Student: The target is a BON domain-containing protein from a Gammaproteobacteria bacterium: MVGSEGRTIGEYTDDRGIHTIVKVRLIKEASILARRINVDVHKGVVTLYGRVRSESERRRAKELVVTVKGVTTVEDRLLVRP

The starting binder is an antibody Fv: VH: QVQLVQSGAEVKKPGSSVKVSCKASGGKFKSFFISWVRQAPGQGLEWMGWIPAEFNIVNYAQKFQGRVIITADESSNTAYMELNSLKSEDTAVYYCAKIELDEDRYRGHTRLSGFSIWGQGTMVTVSS VL: DIVLTQTPLSLPVSLGDQASISCRSSQSLLESNGDDDFHWYLQKPGQSPKLLIYKVSNRFSGVPDRFSGSGSGTDFTLKISRVEAEDLGVYFCSQRTPSNTNTFGAGTKLELK

Predicted starting complex, target first:
């Protein structure tokens, strides 16, 4: 579990920490082929790009990532390529 | 139509535990994000934590870390909140609520949003 | 911790009055994507809370247009242009932090004089 961070207490979101947790969680999810998914993080906005095999995989990736502490928005640039 | 129906009222002794259920009907439970909120008599709302129903990832409020266990069971479309080591101050109505996903498909953005659907509440009374 | 301070805590009105409820955040909510994490709920007597306004100014489904929300940063306002009997109850503001924690204001009770 990612530690608690208060963004408005003069600290920026730790984007590298978020990136790591996002990658780890995607890798651990059996229904997601994480090696085809690229992740960028900027001030708590996570951009997912690359390829997923189905709309269901696309949805799961977004929903999993939005659960990560520090993530405010998931920007979906994934392509569905079976 | 999505509905959340909670288990009935409970009377508990200090030091015991309570487990409140929240059964969803309508919609796709596995895509739900369920939050737990309590309200002591005559007081305001206090967030306890939330769980995405599909994932084994729980976000707990720091105040409740170590005392609360939140789970979800996809097979029964039910979320649970268990509060341990009960004290008189834990007397409250406990609510489950569905967190909305705010999706902007034009821009591809997804965010957590407000608590759009609430259960009816479960009164838990802790008295000696 | 972000604290949401609502004023007033009690707001006596006559039916037909305009009502205004304030919520102040202890820290600015102008982080990534601005104020989208700020919401209002109404809890009528004996009922569960219900989402009223989401993302500062958007009325939830079924909410009459006499309700409006506004604000930015630290200061947020809910207005009711003409109070009706069904509007009585307790109004809560809320916000979600980037760490996915949620906080609520203490509530404002809208009640008849």
């Amino acid at each position: 579990m990612v530690g608690s961070e208060g963004r408005t207490i003069g600290e920026y979101t730790d984007d590298r920490g978020i990136h790591t947790i996002v990658k780890v969680r995607l890798i651990k999810e059996a229904s997601i082929l994480a090696r085809r998914i690229n992740v960028d993080v900027h001030k708590g906005v996570v951009t997912l790009y690359g390829r997923v095999r189905s709309e269901s995989e696309r949805r799961r990736a977004k929903e999993l990532v939005v659960t990560v502490k520090g993530v405010t928005t998931v920007e979906d640039r994934l392509l569905v390529r079976p | 139509q999505v509905q959340l129906v909670q288990s009935g009222a409970e009377v508990k002794k200090p030091g015991s535990s309570v487990k409140v259920s929240c059964k969803a009907s309508g919609g796709k439970f596995k895509s739900f994000f369920i939050s737990w909120v309590r309200q002591a008599p005559g007081q305001g709302l206090e967030w306890m934590g939330w769980i995405p129903a599909e994932f084994n990832i729980v976000n707990y409020a720091q105040k409740f870390q170590g005392r609360v266990i939140i789970t979800a069971d996809e097979s029964s479309n039910t979320a649970y909140m268990e509060l341990n080591s009960l004290k008189s101050e834990d007397t409250a109505v406990y609510y489950c609520a569905k967190i909305e996903l705010d999706e902007d498909r034009y821009r591809g953005h997804t965010r957590l949003s407000g608590f759009s659907i609430w259960g009816q509440g479960t009164m838990v009374t802790v008295s000696s | 911790d972000i604290v949401l301070t609502q004023t007033p805590l009690s707001l006596p009105v006559s039916l037909g009055d305009q009502a205004s409820i304030s919520c102040r955040s202890s820290q600015s909510l102008l982080e990534s994507n601005g104020d989208d994490d700020f919401h209002w709920y109404l809890q009528k007597p004996g009922q569960s809370p219900k989402l009223l306004i989401y993302k500062v100014s958007n009325r939830f489904s079924g909410v009459p247009d006499r309700f409006s929300g506004s604000g930015s940063g630290t200061d947020f306002t809910l207005k009711i242009s003409r109070v009706e009997a069904e509007d009585l109850g307790v109004y809560f503001c809320s916000q979600r932090t980037p760490s996915n924690t949620n906080t609520f204001g203490a509530g404002t009770k809208l009640e008849l004089k």

Where do they meet?

Tutor: The site spans the target's helical residues Arg25 and Arg59 to Thr67, the loop from Val68 to Thr72 and the strand from Thr73 to Asp76, with Lys43 nearby. Binder residues carry VH or VL, numbered sequentially along each chain; the others are the target's. All structures and binding outcomes here are computed, with no experiment behind them. Each variant is built on the baseline, the best design so far.

Student: Is VH Phe55→Leu/Ile57→Tyr bad news for binding?

Tutor: Yes, predicted binding suffers. VH Phe55 lies against Glu29, Glu63 and Leu64, while leucine reaches only Leu64. VH Tyr57 keeps the contact with Arg25. Losing the broad ring may leave the helices less well covered.

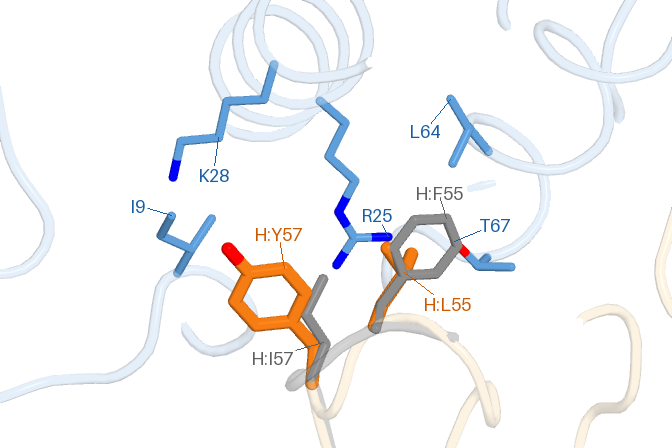
VH Phe55→Leu/Ile57→Tyr near Arg25 and Leu64, with old side chains gray, new ones orange and target residues blue. These views use one predicted model apiece and draw its polar contacts as dashes; some don't hold up in repeat predictions, and the text doesn't count them.

Student: What happens with VH Glu54→Ile and VL Ser99→Thr?

Tutor: Predicted binding increases, and this becomes the baseline. VH Glu54 pairs with Arg60 but sits near the negative Glu63. Isoleucine still rests on Arg60, so relieving repulsion may outweigh losing the salt bridge. VL Thr99, like serine, only grazes Lys69 and Gly70. New hydrogen bonds join VH Ser31 to Glu63 and VL Asn100 to Thr67's backbone.

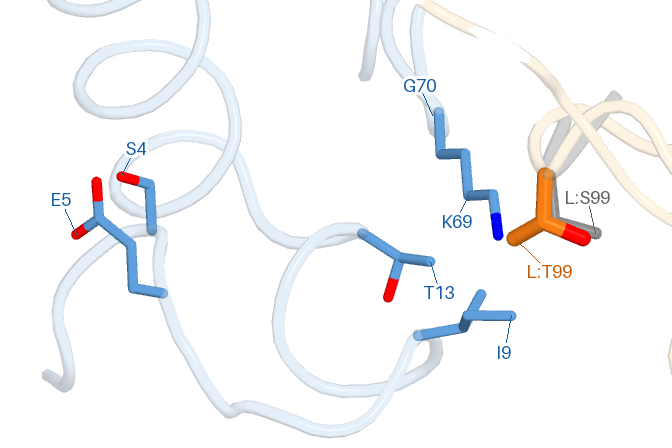
VL Ser99→Thr near Lys69 and Gly70.

Student: True or false: VH Phe33→Asn/Trp50→Gln weakens binding.

Tutor: True, it is predicted to be much weaker. VH Phe33 covers Glu63, Val66 and Thr67, and VH Trp50 also presses on Thr67. Asparagine merely brushes Thr67, and glutamine makes no lasting contact. Smaller polar groups probably cannot shield this partly nonpolar patch.

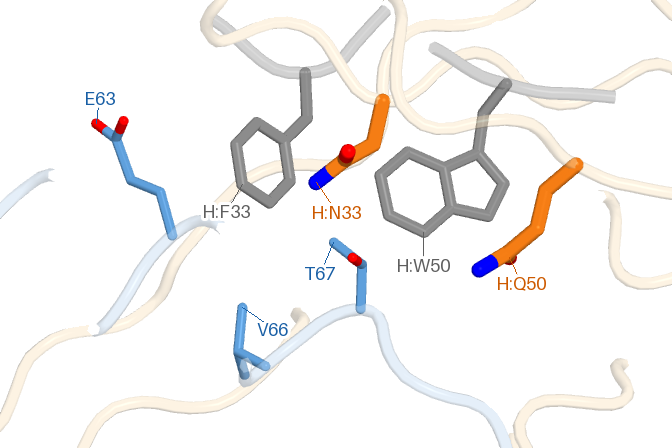
VH Phe33→Asn/Trp50→Gln near Glu63, Val66 and Thr67.

Student: Does VH Phe33→His/Ile57→Tyr/Leu101→His with VL Asn33→Gln hurt?

Tutor: Yes, modelled binding suffers badly. Both histidines hydrogen-bond to Glu63, and VH Tyr57 adds contact with Leu64. But VH Phe33's packing is gone, VL Gln33 loses the hydrogen bond to Thr73, and VH Glu103 loses its salt bridge to Lys62. The new contacts apparently cannot compensate.

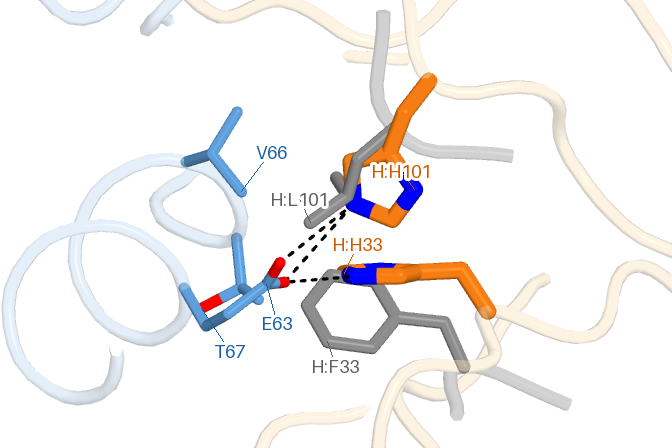
VH Phe33→His/Leu101→His near Glu63, Val66 and Thr67.

Student: Suppose we introduce VH Ile57→Glu/Gly108→Pro.

Tutor: Predicted binding falls sharply, with no reliable placement on the target. In the baseline, VH Ile57 leans on Arg25, and VH Gly108 bonds backbone to backbone with Asp76. Proline restricts the backbone and lacks an amide hydrogen, which could disrupt that pairing, though the added charge may matter too.

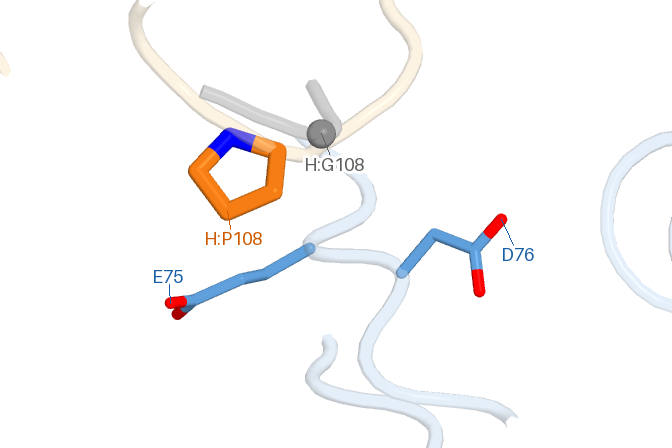
VH Gly108→Pro near Glu75 and Asp76.

Student: True or false: VH Phe55→Pro/His109→Ile/Leu112→Trp with VL Glu31→Ser makes a weaker binder.

Tutor: True, far weaker in the prediction. VH Pro55 loses all the ring's contacts, VH Ile109 keeps Thr73 but drops Glu75, and VL Ser31 retreats from Thr72. VH Trp112 still meets Val66. Packing thins in several places, so no single mutation can be blamed.

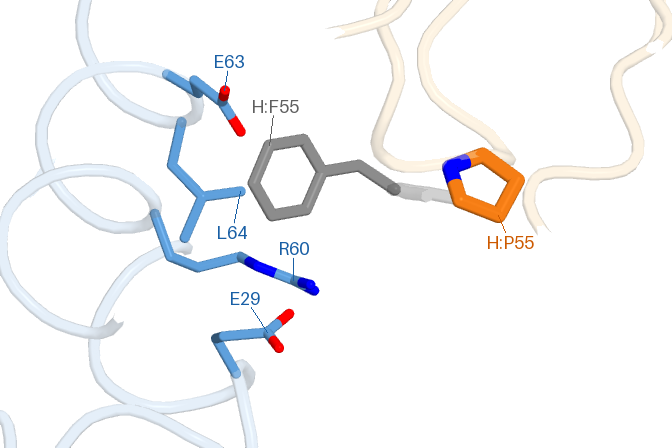
VH Phe55→Pro near Glu29, Glu63 and Leu64.

Student: Is VH Ala53→Pro/Glu100→Tyr/Glu103→Asp/His109→Thr bad news?

Tutor: No, predicted binding rises, and all four mutations join the baseline. VH Pro53 gains a backbone hydrogen bond to Arg60, perhaps by steadying CDR-H2. VH Asp103 preserves the Lys62 salt bridge, and VH Thr109 keeps Thr73 while giving up Glu75. VH position 100 makes no steady contact either way. Their separate contributions are unknown.

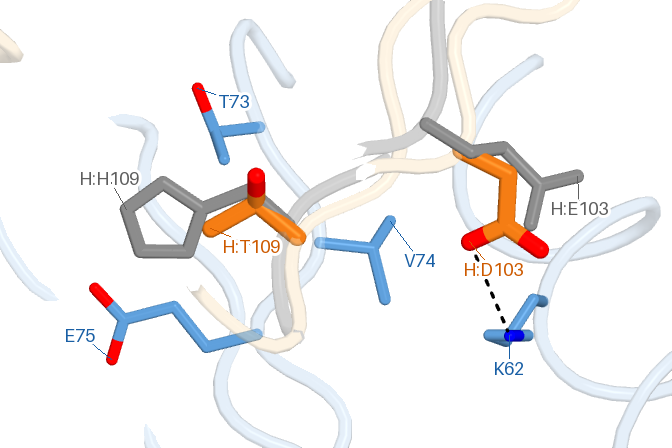
VH His109→Thr/Glu103→Asp near Lys62, Thr73 and Glu75.

Student: What does VH Gly108→Ser with VL Pro98→Tyr do?

Tutor: Expected binding decreases. Both positions keep their backbone bonds, to Asp76 and Gly70 respectively, and the tyrosine still rests on Gly70 and Thr72. VH Ser31 loses its bond to Glu63, but packing grows elsewhere, so the contacts don't clearly explain the decline.

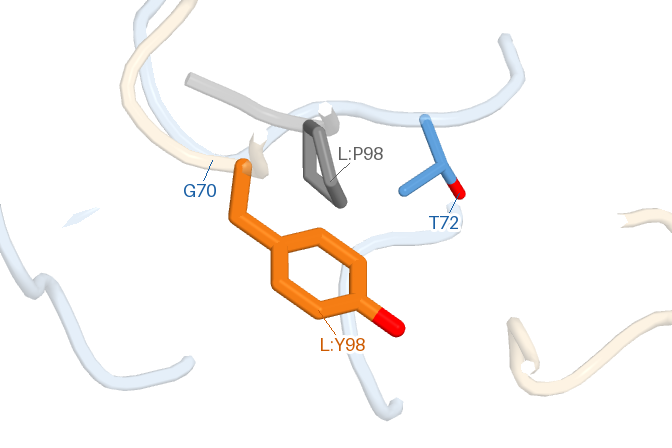
VL Pro98→Tyr near Gly70 and Thr72.

Student: True or false: VH Ile57→Leu/Asn59→Gly/Leu101→Tyr/Thr110→Asp weakens binding.

Tutor: True, predicted binding is far weaker, and the pose is uncertain. In the baseline, VH Ile57 meets Arg25, VH Asn59 grazes Lys69, VH Leu101 skims Glu63 and Val66, and VH Thr110 pairs with Val74's backbone. Aspartate generally favors strands less than threonine does, which may be one cause.

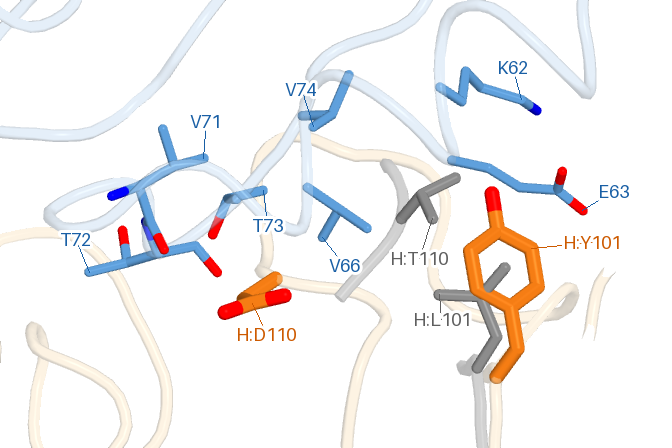
VH Thr110→Asp/Leu101→Tyr laid onto the baseline pose, near Glu63, Val66 and Val74.

Student: Is VH Phe33→Tyr/Leu101→Thr/Gly108→Ser/Leu112→Ile harmful?

Tutor: Yes, computed binding suffers severely, and no dependable pose emerges. VH Phe33, Leu101 and Leu112 all border Val66 in the baseline, while VH Gly108 holds Asp76. Reshaping three side chains around one valine could spoil the fit, even with modest mutations.

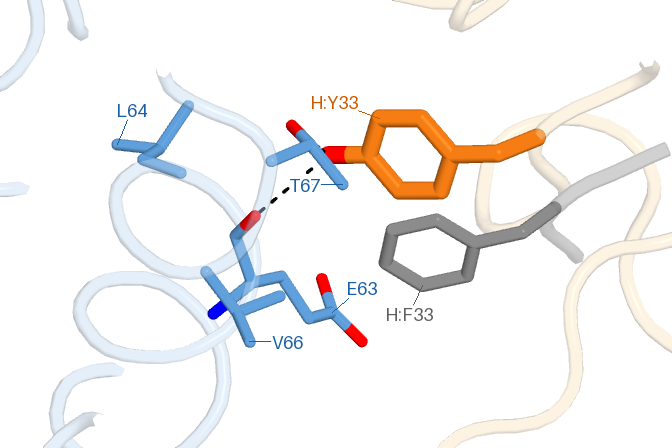
VH Phe33→Tyr near Glu63, Val66 and Thr67.

Student: What happens with just VH Phe33→Tyr/Gly108→Ser?

Tutor: Predicted binding drops steeply. The tyrosine keeps Glu63 but loses Val66 and Thr67, and the Lys62 salt bridge disappears. VH Ser108 still bonds to Asp76. The earlier variant carrying that serine with VL Tyr98 declined less, which casts suspicion on the new hydroxyl at VH 33.

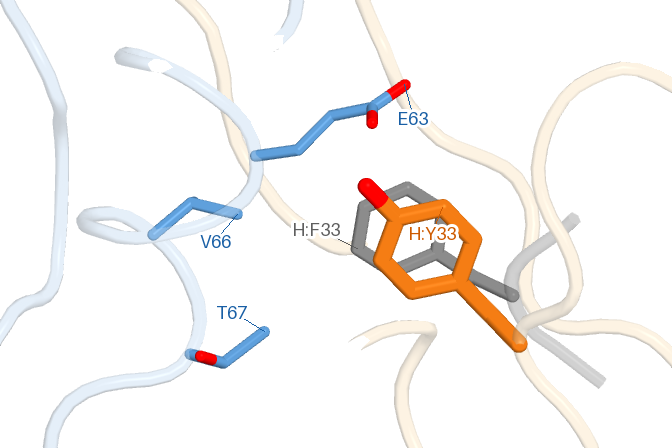
VH Phe33→Tyr beside Glu63, Val66 and Thr67.

Student: True or false: VH Lys28→Glu/Ser31→Thr/Phe33→Tyr/Asp103→Glu gives a weaker binder.

Tutor: True, much weaker as modelled. VH Glu28 removes a positive charge near Arg59, and VH Glu103 keeps the Lys62 bridge. The tyrosine retains Val66 and Thr67 and bonds to Glu63's backbone. However, VH Thr31 loses the Glu63 hydrogen bond, and VL Asn100 lets go of Thr67. These losses only partly explain so large a fall.

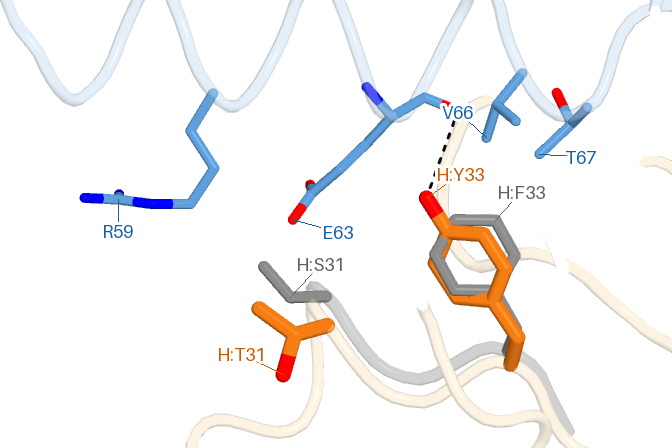
VH Phe33→Tyr/Ser31→Thr near Glu63, Val66 and Thr67.

Student: Is VH Gly108→Ser with VL Thr97→Phe bad for binding?

Tutor: Yes, predicted binding suffers. The serine keeps its Asp76 bond, and the phenylalanine adds packing on Thr72. Yet the Lys62 salt bridge goes, along with bonds from VL Ser32 to Lys43 and VL Pro98 to Gly70. The ring may be nudging the VL loops out of place.

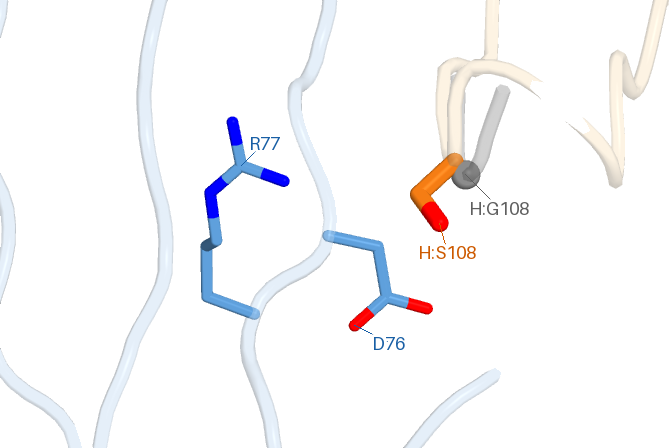
VH Gly108→Ser near Asp76 and Arg77.

Student: Suppose we combine VH Phe33→Tyr with VL Pro98→Tyr.

Tutor: Expected binding decreases greatly, and the antibody shifts. VH Tyr33 keeps only Thr67, while VL Tyr98 leaves Gly70 and Thr72 for Lys43. VH Gly108 is unchanged, so tyrosine at VH 33 again looks like the common thread, though it never appears alone.

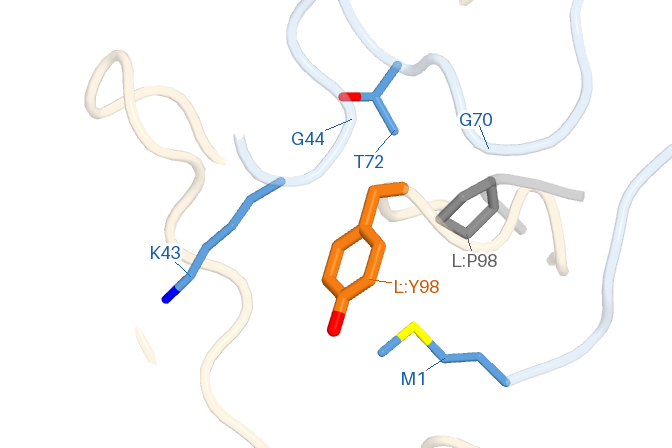
VL Pro98→Tyr near Lys43, Gly70 and Thr72.

Student: True or false: VH Lys28→Ser/Pro52→Ala/Asp103→Glu with VL Asp37→Asn weakens binding.

Tutor: False, predicted binding barely shifts, so the baseline stays. Contacts loosen between VH 52 and Thr67 and between VH 103 and Lys62. Removing the like charge near Arg59 may offset that, as may VH Phe55's added packing on Glu29 and Arg60. VL 37 has no steady contact before or after.

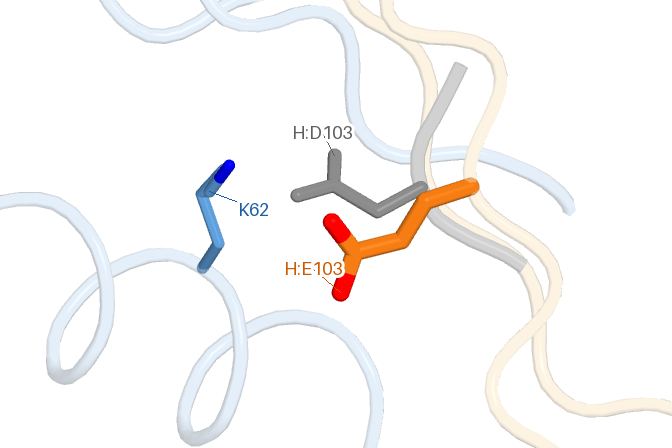
VH Asp103→Glu near Lys62.

Student: Is VH Thr110→Gly/Leu112→Thr with VL Ser32→Gln/Asn33→Ala bad news?

Tutor: Yes, predicted binding suffers heavily, and the placement is unreliable. The original residues hold Val74's backbone, Val66, Lys43 and Thr73, respectively. Glycine may loosen the strand pairing, threonine offers less nonpolar surface, and alanine has no side-chain hydrogen bond to give.

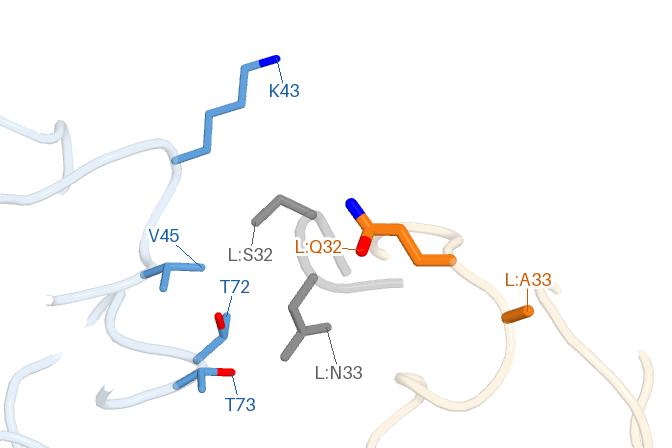
VL Ser32→Gln/Asn33→Ala laid onto the baseline pose, near Lys43 and Thr73.

Student: What happens with VH Phe29→Val/Leu101→Ile?

Tutor: Modelled binding decreases sharply. VH 29 has no steady target contact either way, and isoleucine loses only leucine's faint touch on Glu63 and Val66. But VH Ser31 and Phe33 both lose Glu63, suggesting that one or both original residues support CDR-H1's position.

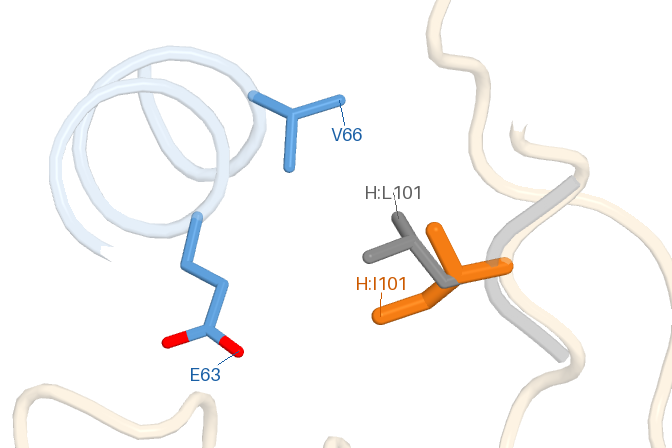
VH Leu101→Ile near Glu63 and Val66.

Student: True or false: VH Phe32→Leu/Ile54→Arg with VL Pro98→Ala/Thr99→Pro makes a weaker binder.

Tutor: False, predicted binding is about the same, although the pose moves. VH Arg54 trades isoleucine's contact, now with Leu64, for a Glu63 salt bridge and a like charge near Arg60. VL Ala98 touches Gly70 but loses the backbone bond, VL Pro99 grazes Arg7, and VH 32 stays out of contact. Gains and losses may cancel, and the baseline stands.

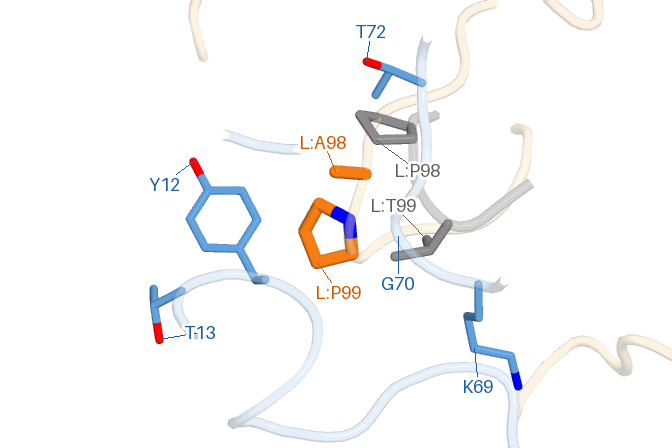
VL Pro98→Ala/Thr99→Pro near Lys69, Gly70 and Thr72.

Student: Which design comes out best overall?

Tutor: The one carrying VH Ala53→Pro/Glu54→Ile/Glu100→Tyr/Glu103→Asp/His109→Thr and VL Ser99→Thr. It is predicted to bind far better than the start, with moderate confidence in the interface.

Its sequence is: VH: QVQLVQSGAEVKKPGSSVKVSCKASGGKFKSFFISWVRQAPGQGLEWMGWIPPIFNIVNYAQKFQGRVIITADESSNTAYMELNSLKSEDTAVYYCAKIYLDDDRYRGTTRLSGFSIWGQGTMVTVSS VL: DIVLTQTPLSLPVSLGDQASISCRSSQSLLESNGDDDFHWYLQKPGQSPKLLIYKVSNRFSGVPDRFSGSGSGTDFTLKISRVEAEDLGVYFCSQRTPTNTNTFGAGTKLELK

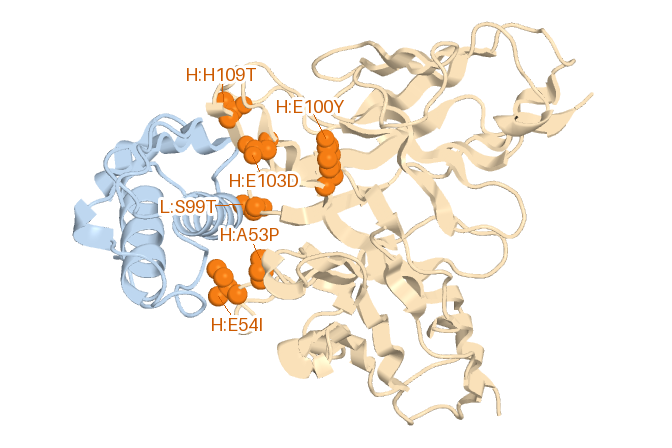
The final complex, with the target pale blue, the binder pale orange and the changed side chains as orange spheres.

Student: So what does this target want from a binder?

Tutor: The predictions favor nonpolar cover over Glu63, Val66 and Thr67, from VH Phe33, Trp50 and Leu112, with VH Ile57 against Arg25. They also favor CDR-H3 pairing with the target's strand, VH Gly108 to Asp76 and VH Thr110 to Val74, while VH Arg111 grips Thr72 and Thr73.

Around that core, they favor small polar partners: VH Ser31 for Glu63, VL Ser32 for Lys43, VL Asn33 for Thr73 and VL Asn100 for Thr67. VH Asp103 suits Lys62, though that bridge seems negotiable. At VH 54, between the opposite charges of Arg60 and Glu63, the best design uses an uncharged side chain.

Since mutations come in groups, the warnings are inferences. The predictions most strongly disfavor polar groups at VH 33, even tyrosine's hydroxyl, and replacing VH Leu101 or Leu112. They also argue against shrinking VH Phe55, changing VH Gly108 or Thr110, and putting bulky rings at VL 97 or 98.